# A nanobody against Lactococcus lysozyme, swap by swap

The starting design is a nanobody that sets its CDR2 and CDR3 loops against a Lactococcus lysozyme.

Target: MKVGTKGLNLIKEYEGCRLTAYDIGDGMITIGWGHAESKSSTSLVAGVTTWSQAKADAQLVSDLVSYENAVSGFFTRSFNQSQFDALVSFAYNLGGGVFDKYGWSRTASDSWICSQMILYV

Starting binder: DVQLVESGGGLVHPGGSLRLSCAASGRTDSIKLMGWFRQAPGKDREFVAAINLIFGVTYYADSVQGRFTISRDNDKNSVYLQMNSLKPEDTAVYYCAAAKRFTSYRRLDEADYWGRGTQVTVSS

Here is the predicted structure of the unmutated complex.
Amino acid sequence: MKVGTKGLNLIKEYEGCRLTAYDIGDGMITIGWGHAESKSSTSLVAGVTTWSQAKADAQLVSDLVSYENAVSGFFTRSFNQSQFDALVSFAYNLGGGVFDKYGWSRTASDSWICSQMILYV
Amino acid sequence: DVQLVESGGGLVHPGGSLRLSCAASGRTDSIKLMGWFRQAPGKDREFVAAINLIFGVTYYADSVQGRFTISRDNDKNSVYLQMNSLKPEDTAVYYCAAAKRFTSYRRLDEADYWGRGTQVTVSS
Repeated sequence: MKVGTKGLNLIKEYEGCRLTAYDIGDGMITIGWGHAESKSSTSLVAGVTTWSQAKADAQLVSDLVSYENAVSGFFTRSFNQSQFDALVSFAYNLGGGVFDKYGWSRTASDSWICSQMILYV
Repeated sequence: DVQLVESGGGLVHPGGSLRLSCAASGRTDSIKLMGWFRQAPGKDREFVAAINLIFGVTYYADSVQGRFTISRDNDKNSVYLQMNSLKPEDTAVYYCAAAKRFTSYRRLDEADYWGRGTQVTVSS
């Protein structure tokens, strides 16, 4: 299952976009819609590397694949598009291992998911 | 409209522990992200830890992973940094930051609200 347009817009709202690479001191270089690469292995240069808006948008879609897989691989129940988009947004913001880290059920109910996701409003 | 006040800094020996507090007051109802930066003399300010206040999820710089723990107290609009196994390299002014506009910790350097800092010194 893939994130829809509404889900992409939700993620963009919370991530914000910067088209010049930057470094906050966390060991990563960040650019676009929250795309991050380790300083030890990246060709990104803070303050120097720039992306077009189109590159940033394409990179977000590409980056989401692993988080889409994390949601689909963790849960054994099905979701509608809105639920899937929200879960991917949650994993993208918090890390692909978030469901295991916080002990979620693989069959978590709709009400449980809503109680964990203030952003799902 | 948000005020952040850090406390709990001090002088400790290597291997010691400190707990920093950051109290938020004012219009705190829409704060989405809080965290800590530090700056040692002659060095750039660097990220330490953050907590997403929507979900309670925590993030750490590699240099503090496993030694520091960020947590929150919802009733008091407070965030804490428990610092264990302190090293001389942890010596810095520690700043609390808070953001209403975003949830990504990688943007915390753009936070709207910053405290004045609290000094942590790790020395024999």

Numbering runs sequentially along each chain, not by an antibody scheme. CDR2 covers a hydrophobic patch formed by target Phe90, Leu94, Tyr102 and Leu119. CDR3 meets a more polar surface around target Glu15, Arg18 and Asp26, while the binder's framework Phe47 pairs backbones with target Ile24. All structures and outcomes here are computed rather than measured.

## CDR3 and the polar surface

The first candidate is I54V/Y105D. Binder Ile54 rests on target Leu119, while binder Tyr105 lies against target Ile24 and hydrogen-bonds to Asp26. Predicted engagement wanes sharply relative to the parent, the best design so far. No reliable pose emerges, but a carboxylate beside target Asp26 could be repelled.

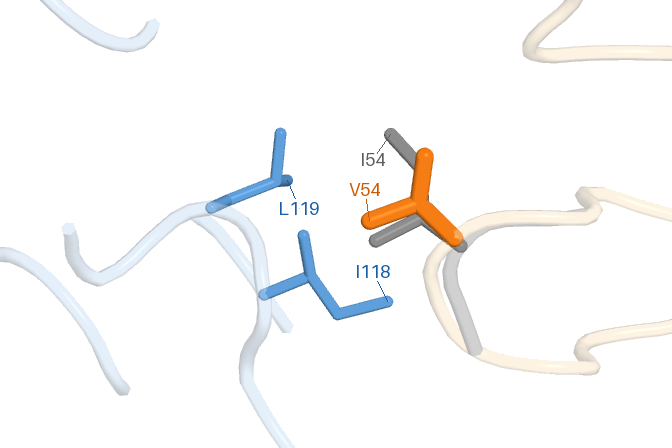
I54V overlaid on the parent's pose near target Ile118 and Leu119, with the old side chain gray, the new orange and target residues blue. In every panel, a dashed line is a polar contact in that particular model; only those that persist from model to model count as bonds in the text.

S104E/Y105I replaces the same tyrosine along with binder Ser104, which hydrogen-bonds to target Glu15. Affinity is expected to fall steeply. The binder cannot be placed with confidence; either an acid facing Glu15 or the missing tyrosine could be responsible.

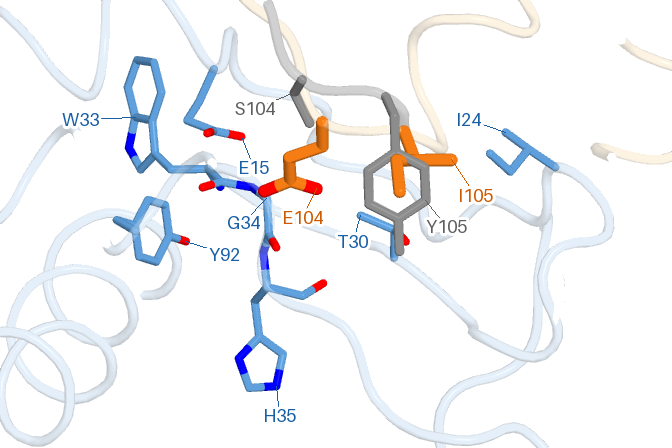
S104E/Y105I overlaid on the parent's pose near target Glu15, Ile24 and Tyr92.

A99K changes a binder alanine with no consistent target contact. This candidate is predicted to bind more strongly and becomes the parent. The lysine finds no steady partner either. Elsewhere, binder Phe102 gains target Tyr120, while binder Asn52 loses its hydrogen bond to target Asn93 and binder Thr103 stops packing against target Tyr14. The benefit may come indirectly, through loop shape.

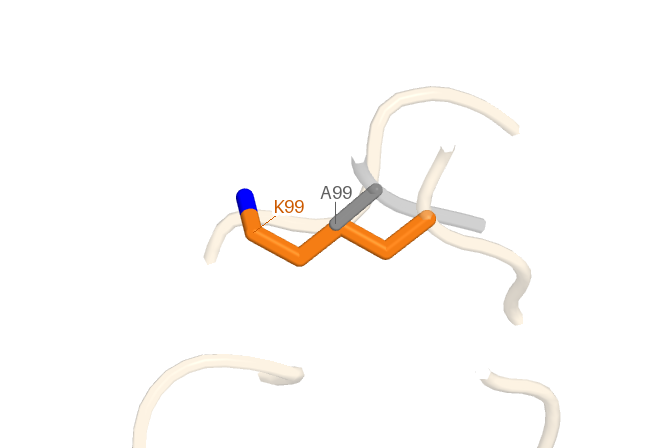
A99K, with no target residue close enough to draw.

R106L replaces a binder arginine that lies across target Ile24, Thr30 and Ala36 and forms a salt bridge with Asp26. Modelled engagement drops greatly, leaving no dependable pose. Leucine offers hydrocarbon for packing but presumably cannot replace arginine's polar tip.

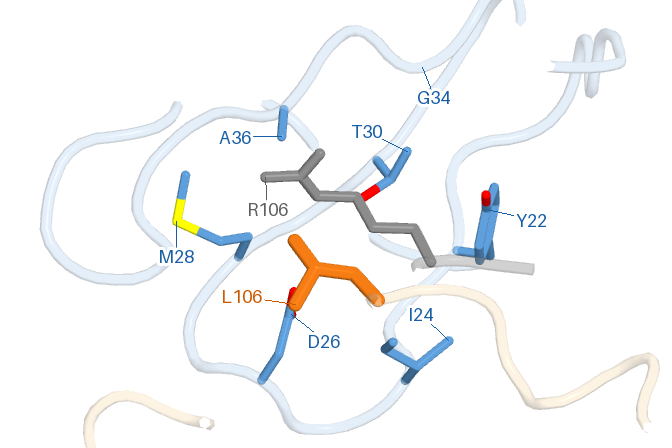
R106L overlaid on the parent's pose near target Ile24, Asp26 and Thr30.

## CDR2 and the neighboring CDR3 residues

V57F/Y105H alters binder Val57, which leans on target Tyr102, and binder Tyr105, the partner of target Ile24 and Asp26. Affinity is predicted to decrease sharply. Without a trustworthy pose, crowding by phenylalanine cannot be separated from loss of the tyrosine.

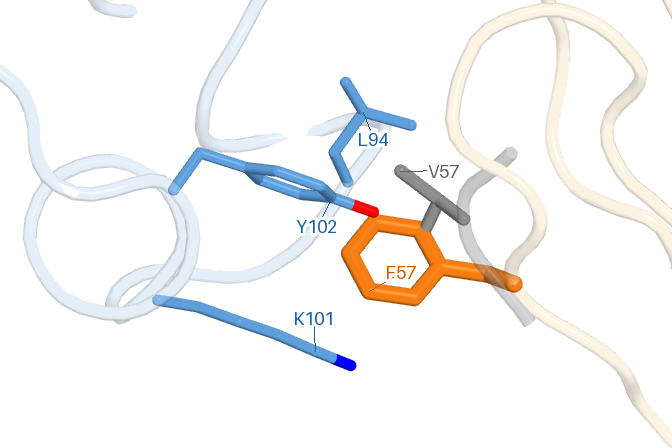
V57F beside target Leu94, Lys101 and Tyr102.

F55W/F102G changes two binder rings: Phe55 contacts target Phe90, Leu94, Leu119 and Tyr120, and Phe102 contacts target Tyr14, Asn93, Leu94 and Tyr120. Predicted binding about matches the parent, which stays. Tryptophan trades target Tyr120 for Gln116, glycine only grazes target Tyr14, and binder Arg107 gains target Arg18. Gains may offset losses, or the ring at binder position 102 may be dispensable.

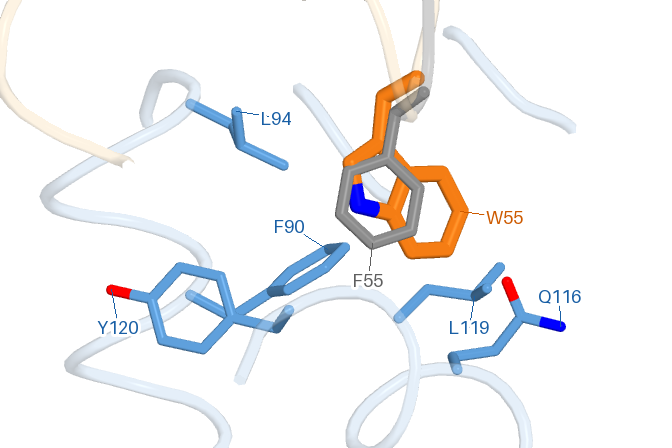
F55W among target Phe90, Leu94, Gln116, Leu119 and Tyr120.

S104W replaces a binder serine that now only brushes target Tyr14 and Glu15. Computed engagement weakens severely, and no convincing pose is found. The broad, rigid indole probably does not fit here.

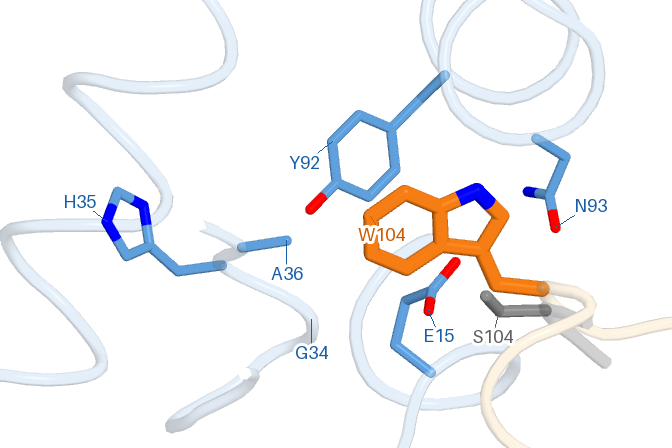
S104W near target Glu15, Tyr92 and Asn93.

Y59I swaps a binder tyrosine in light contact with target Asn93 and Leu94. Affinity is expected to decrease. Isoleucine makes no lasting contact, and binder Phe102 loses target Tyr14, although binder Phe55 gains target Gln116 and binder Thr103 hydrogen-bonds to the target's Tyr14 backbone. These mixed shifts do not clearly explain the loss.

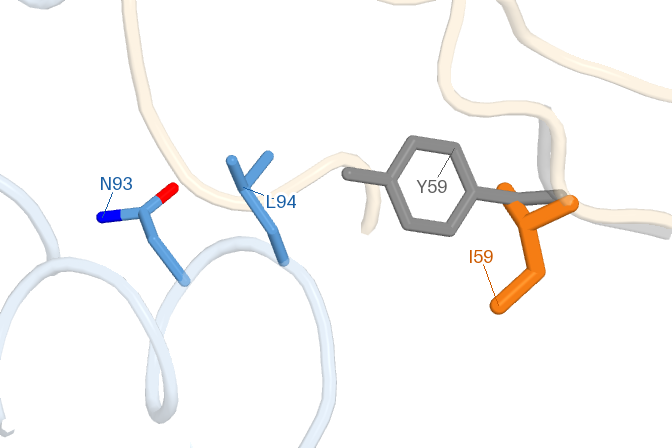
Y59I beside target Asn93 and Leu94.

Y59F/R106F removes that tyrosine's hydroxyl and the binder arginine bridging to target Asp26. This candidate is predicted to bind far more weakly. Its placement is uncertain, but the R106L result makes the missing arginine the likelier cause.

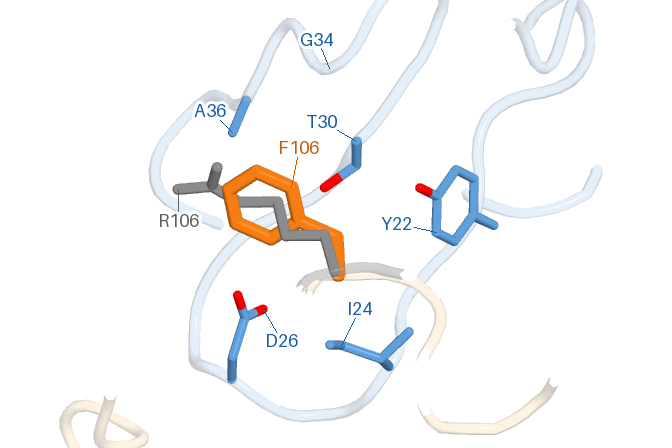
R106F overlaid on the parent's pose near target Ile24, Asp26 and Thr30.

## Around target Arg18 and Asp26

F102W/D109A enlarges the binder ring spanning target Tyr14, Asn93, Leu94 and Tyr120, and trims binder Asp109, which pairs with target Arg18 and touches Ile24. Predicted engagement intensifies, and both swaps carry forward. Tryptophan keeps the ring's partners except Tyr14, while alanine just reaches Ile24. Packing also lapses between binder Tyr105 and target Ile24, and between binder Glu110 and target Arg18. The contacts do not explain the gain, and neither swap can be credited alone.

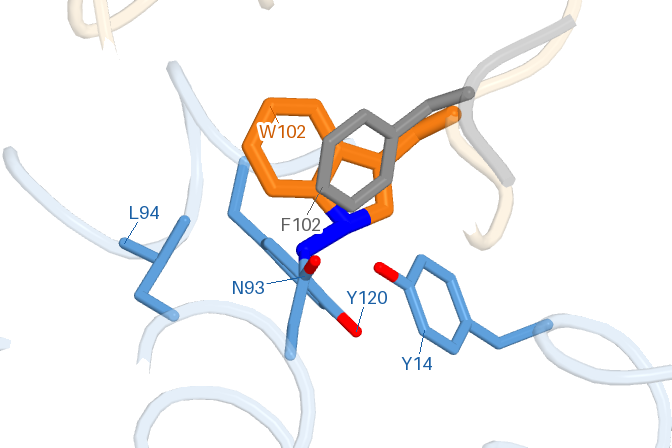
F102W among target Tyr14, Asn93, Leu94 and Tyr120.

Y59W/R107E changes two lightly engaged binder residues, Tyr59 near target Asn93 and Leu94, and Arg107 near target Glu15 and Gly16. Affinity is expected to stay about level, so the parent stands. Tryptophan settles against Leu94 and glutamate forms a salt bridge with target Arg18, perhaps only repaying the cost of shedding water.

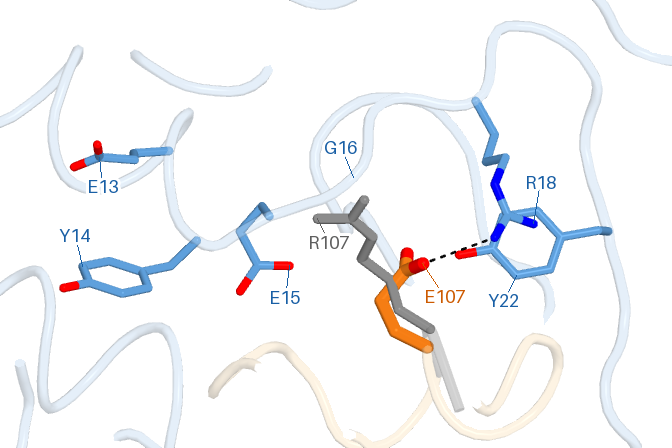
R107E near target Glu15, Gly16 and Arg18.

R106K replaces the binder arginine, which in this parent rests on target Ile24 and Thr30 and hydrogen-bonds to the Gly34 backbone. The candidate is modelled to bind much more weakly. Lysine keeps that packing and forms a salt bridge with target Asp26, so positive charge seems insufficient. Arginine's flat guanidinium group, with its wider spread of hydrogen-bond donors, probably matters.

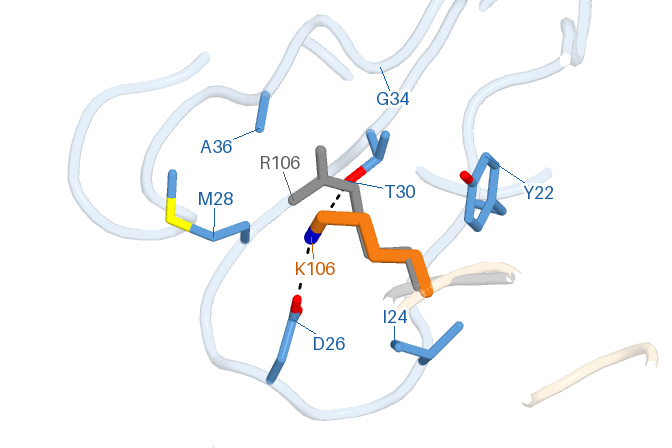
R106K near target Ile24, Asp26, Thr30 and Gly34.

V57G/R107N removes the binder valine lying against target Leu94 and Tyr102, and the arginine skimming target Glu15 and Gly16. Computed engagement falls steeply. Glycine scarcely reaches Tyr102, while asparagine hydrogen-bonds to Glu15. Binder Phe55 trades target Leu119 for Tyr102, and the binder's framework Ala61 and Asp62 lose contacts with target Asp26. Glycine may loosen CDR2 and shift the binder, though its effect is not isolated.

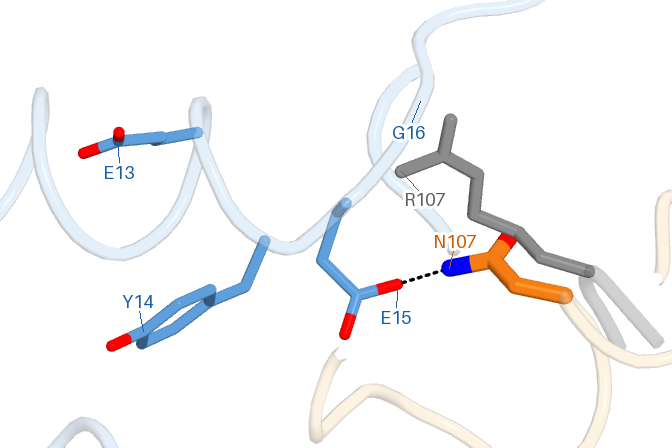
R107N near target Glu13, Tyr14, Glu15 and Gly16.

## Target Tyr92 and the hydrophobic patch

W102M/S104R replaces binder Trp102, which covers target Asn93, Leu94 and Tyr120, and binder Ser104, in faint contact with target Glu15. Affinity is predicted to increase, making this the parent. Methionine retains only Tyr120. Arginine lies along target Glu15, Tyr92 and Asn93, hydrogen-bonding to the Gly34 and Tyr92 backbones and the Tyr67 and Tyr92 side chains. A flexible polar residue plausibly suits this site, but methionine may share the credit.

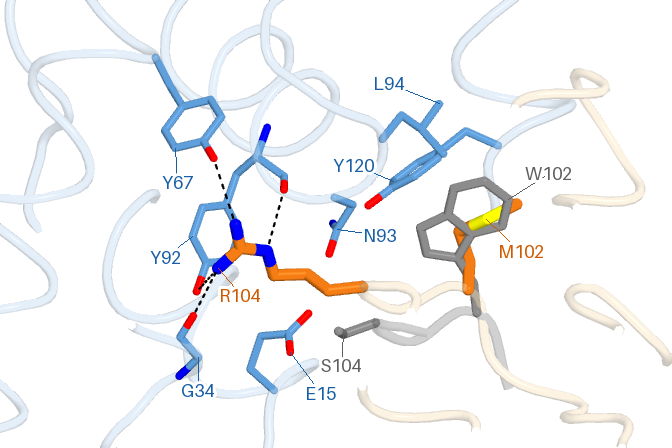
W102M/S104R among target Glu15, Gly34, Tyr67, Tyr92 and Tyr120.

F55Y/T103V adds a hydroxyl to binder Phe55, seated in the hydrophobic patch, and replaces binder Thr103, which grazes target Tyr14, Glu15 and Asn93. The candidate is predicted to bind about as strongly as the parent and is not kept. Tyrosine holds most of the patch, losing target Tyr102 but hydrogen-bonding to the Gln116 backbone, and valine packs against Tyr14. The exchange appears even.

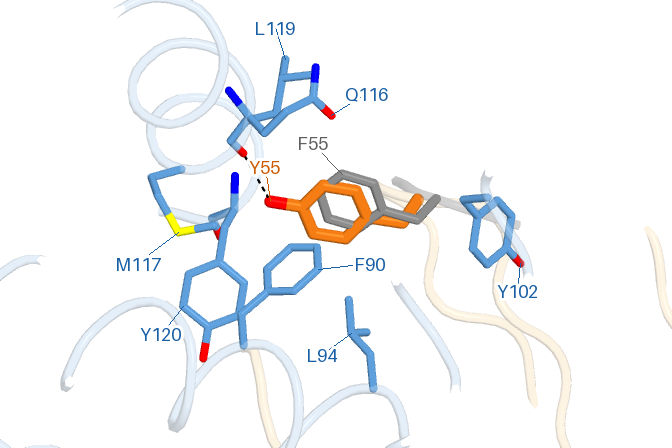
F55Y among target Phe90, Leu94, Tyr102, Gln116 and Leu119.

G56S/R104N alters binder Gly56, at the edge of target Tyr102, and binder Arg104, with its network around target Tyr92. Modelled engagement persists essentially unchanged, and the parent stays. Serine remains peripheral, asparagine touches target Glu15 and hydrogen-bonds to the Asn93 backbone, and binder Arg107 loses target Gly16. Arginine's full network therefore seems unnecessary.

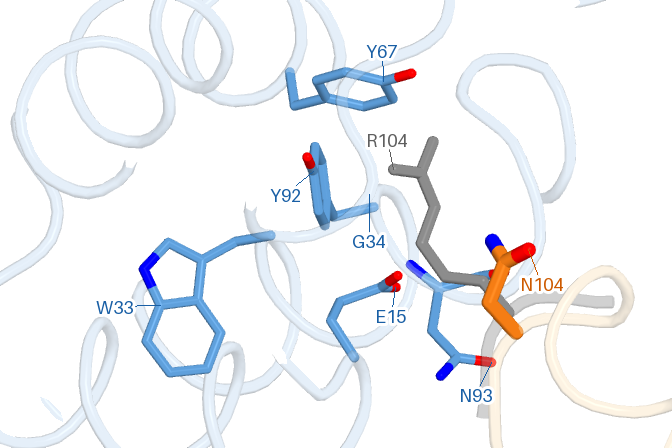
R104N near target Glu15, Tyr67, Tyr92 and Asn93.

V57N replaces the binder valine resting on target Tyr102. Affinity is expected to decrease. Asparagine hydrogen-bonds to target Tyr102 and the Leu94 backbone, and binder Arg104 adds a backbone hydrogen bond with target Asn93. These bonds probably fail to repay the cost of placing an amide in hydrophobic surroundings.

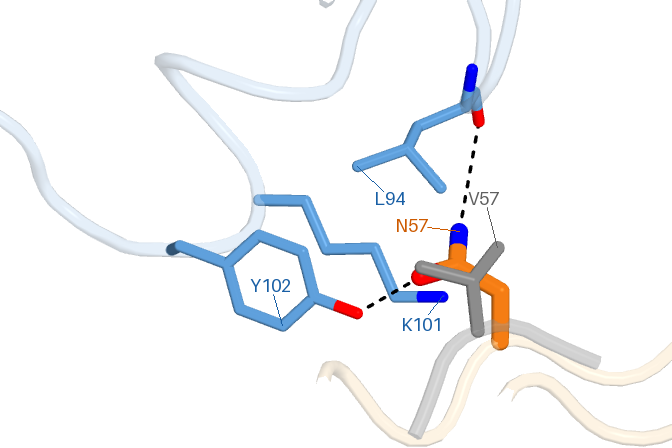
V57N beside target Leu94, Lys101 and Tyr102.

## The whole interface

The best design carries A99K/F102M/S104R/D109A. It is predicted to bind far better than the start, with moderate confidence in the modelled interface.

Final binder: DVQLVESGGGLVHPGGSLRLSCAASGRTDSIKLMGWFRQAPGKDREFVAAINLIFGVTYYADSVQGRFTISRDNDKNSVYLQMNSLKPEDTAVYYCAAKKRMTRYRRLAEADYWGRGTQVTVSS

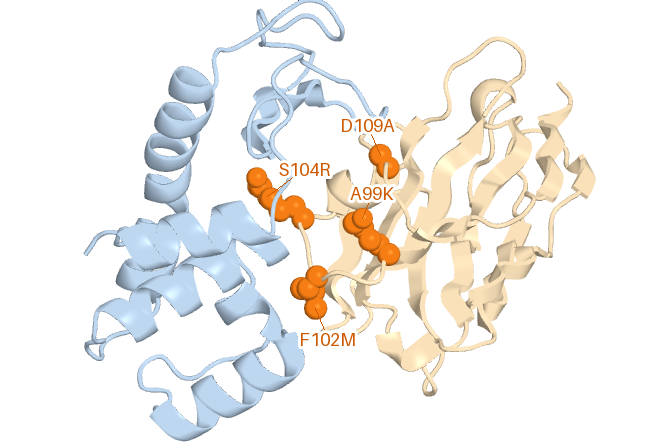
The final complex, with the target pale blue, the binder pale orange and side chains that differ from the start as orange spheres.

On the target's hydrophobic patch, the predictions favor an aromatic ring at binder position 55 and a compact nonpolar residue such as valine at 57. At binder position 59, aromatic residues appear to suit better than isoleucine.

On the polar surface, they most clearly favor binder Arg106 beside target Ile24, Thr30 and Asp26. Binder Tyr105 looks worth keeping, though it is only ever replaced alongside another swap. The binder's framework Phe47 and Asp62 supply backbone hydrogen bonds nearby. Binder position 104 accommodates a polar hydrogen-bond donor such as arginine or asparagine, 102 tolerates varied side chains, 109 needs no acid, and Lys99 helps without steady contact.

The predictions argue against replacing binder Arg106, even with lysine, against tryptophan at 104, and against trading the nonpolar packing at 57 for hydrogen bonds. More tentatively, they disfavor acids at 104 and 105, facing target Glu15 and Asp26.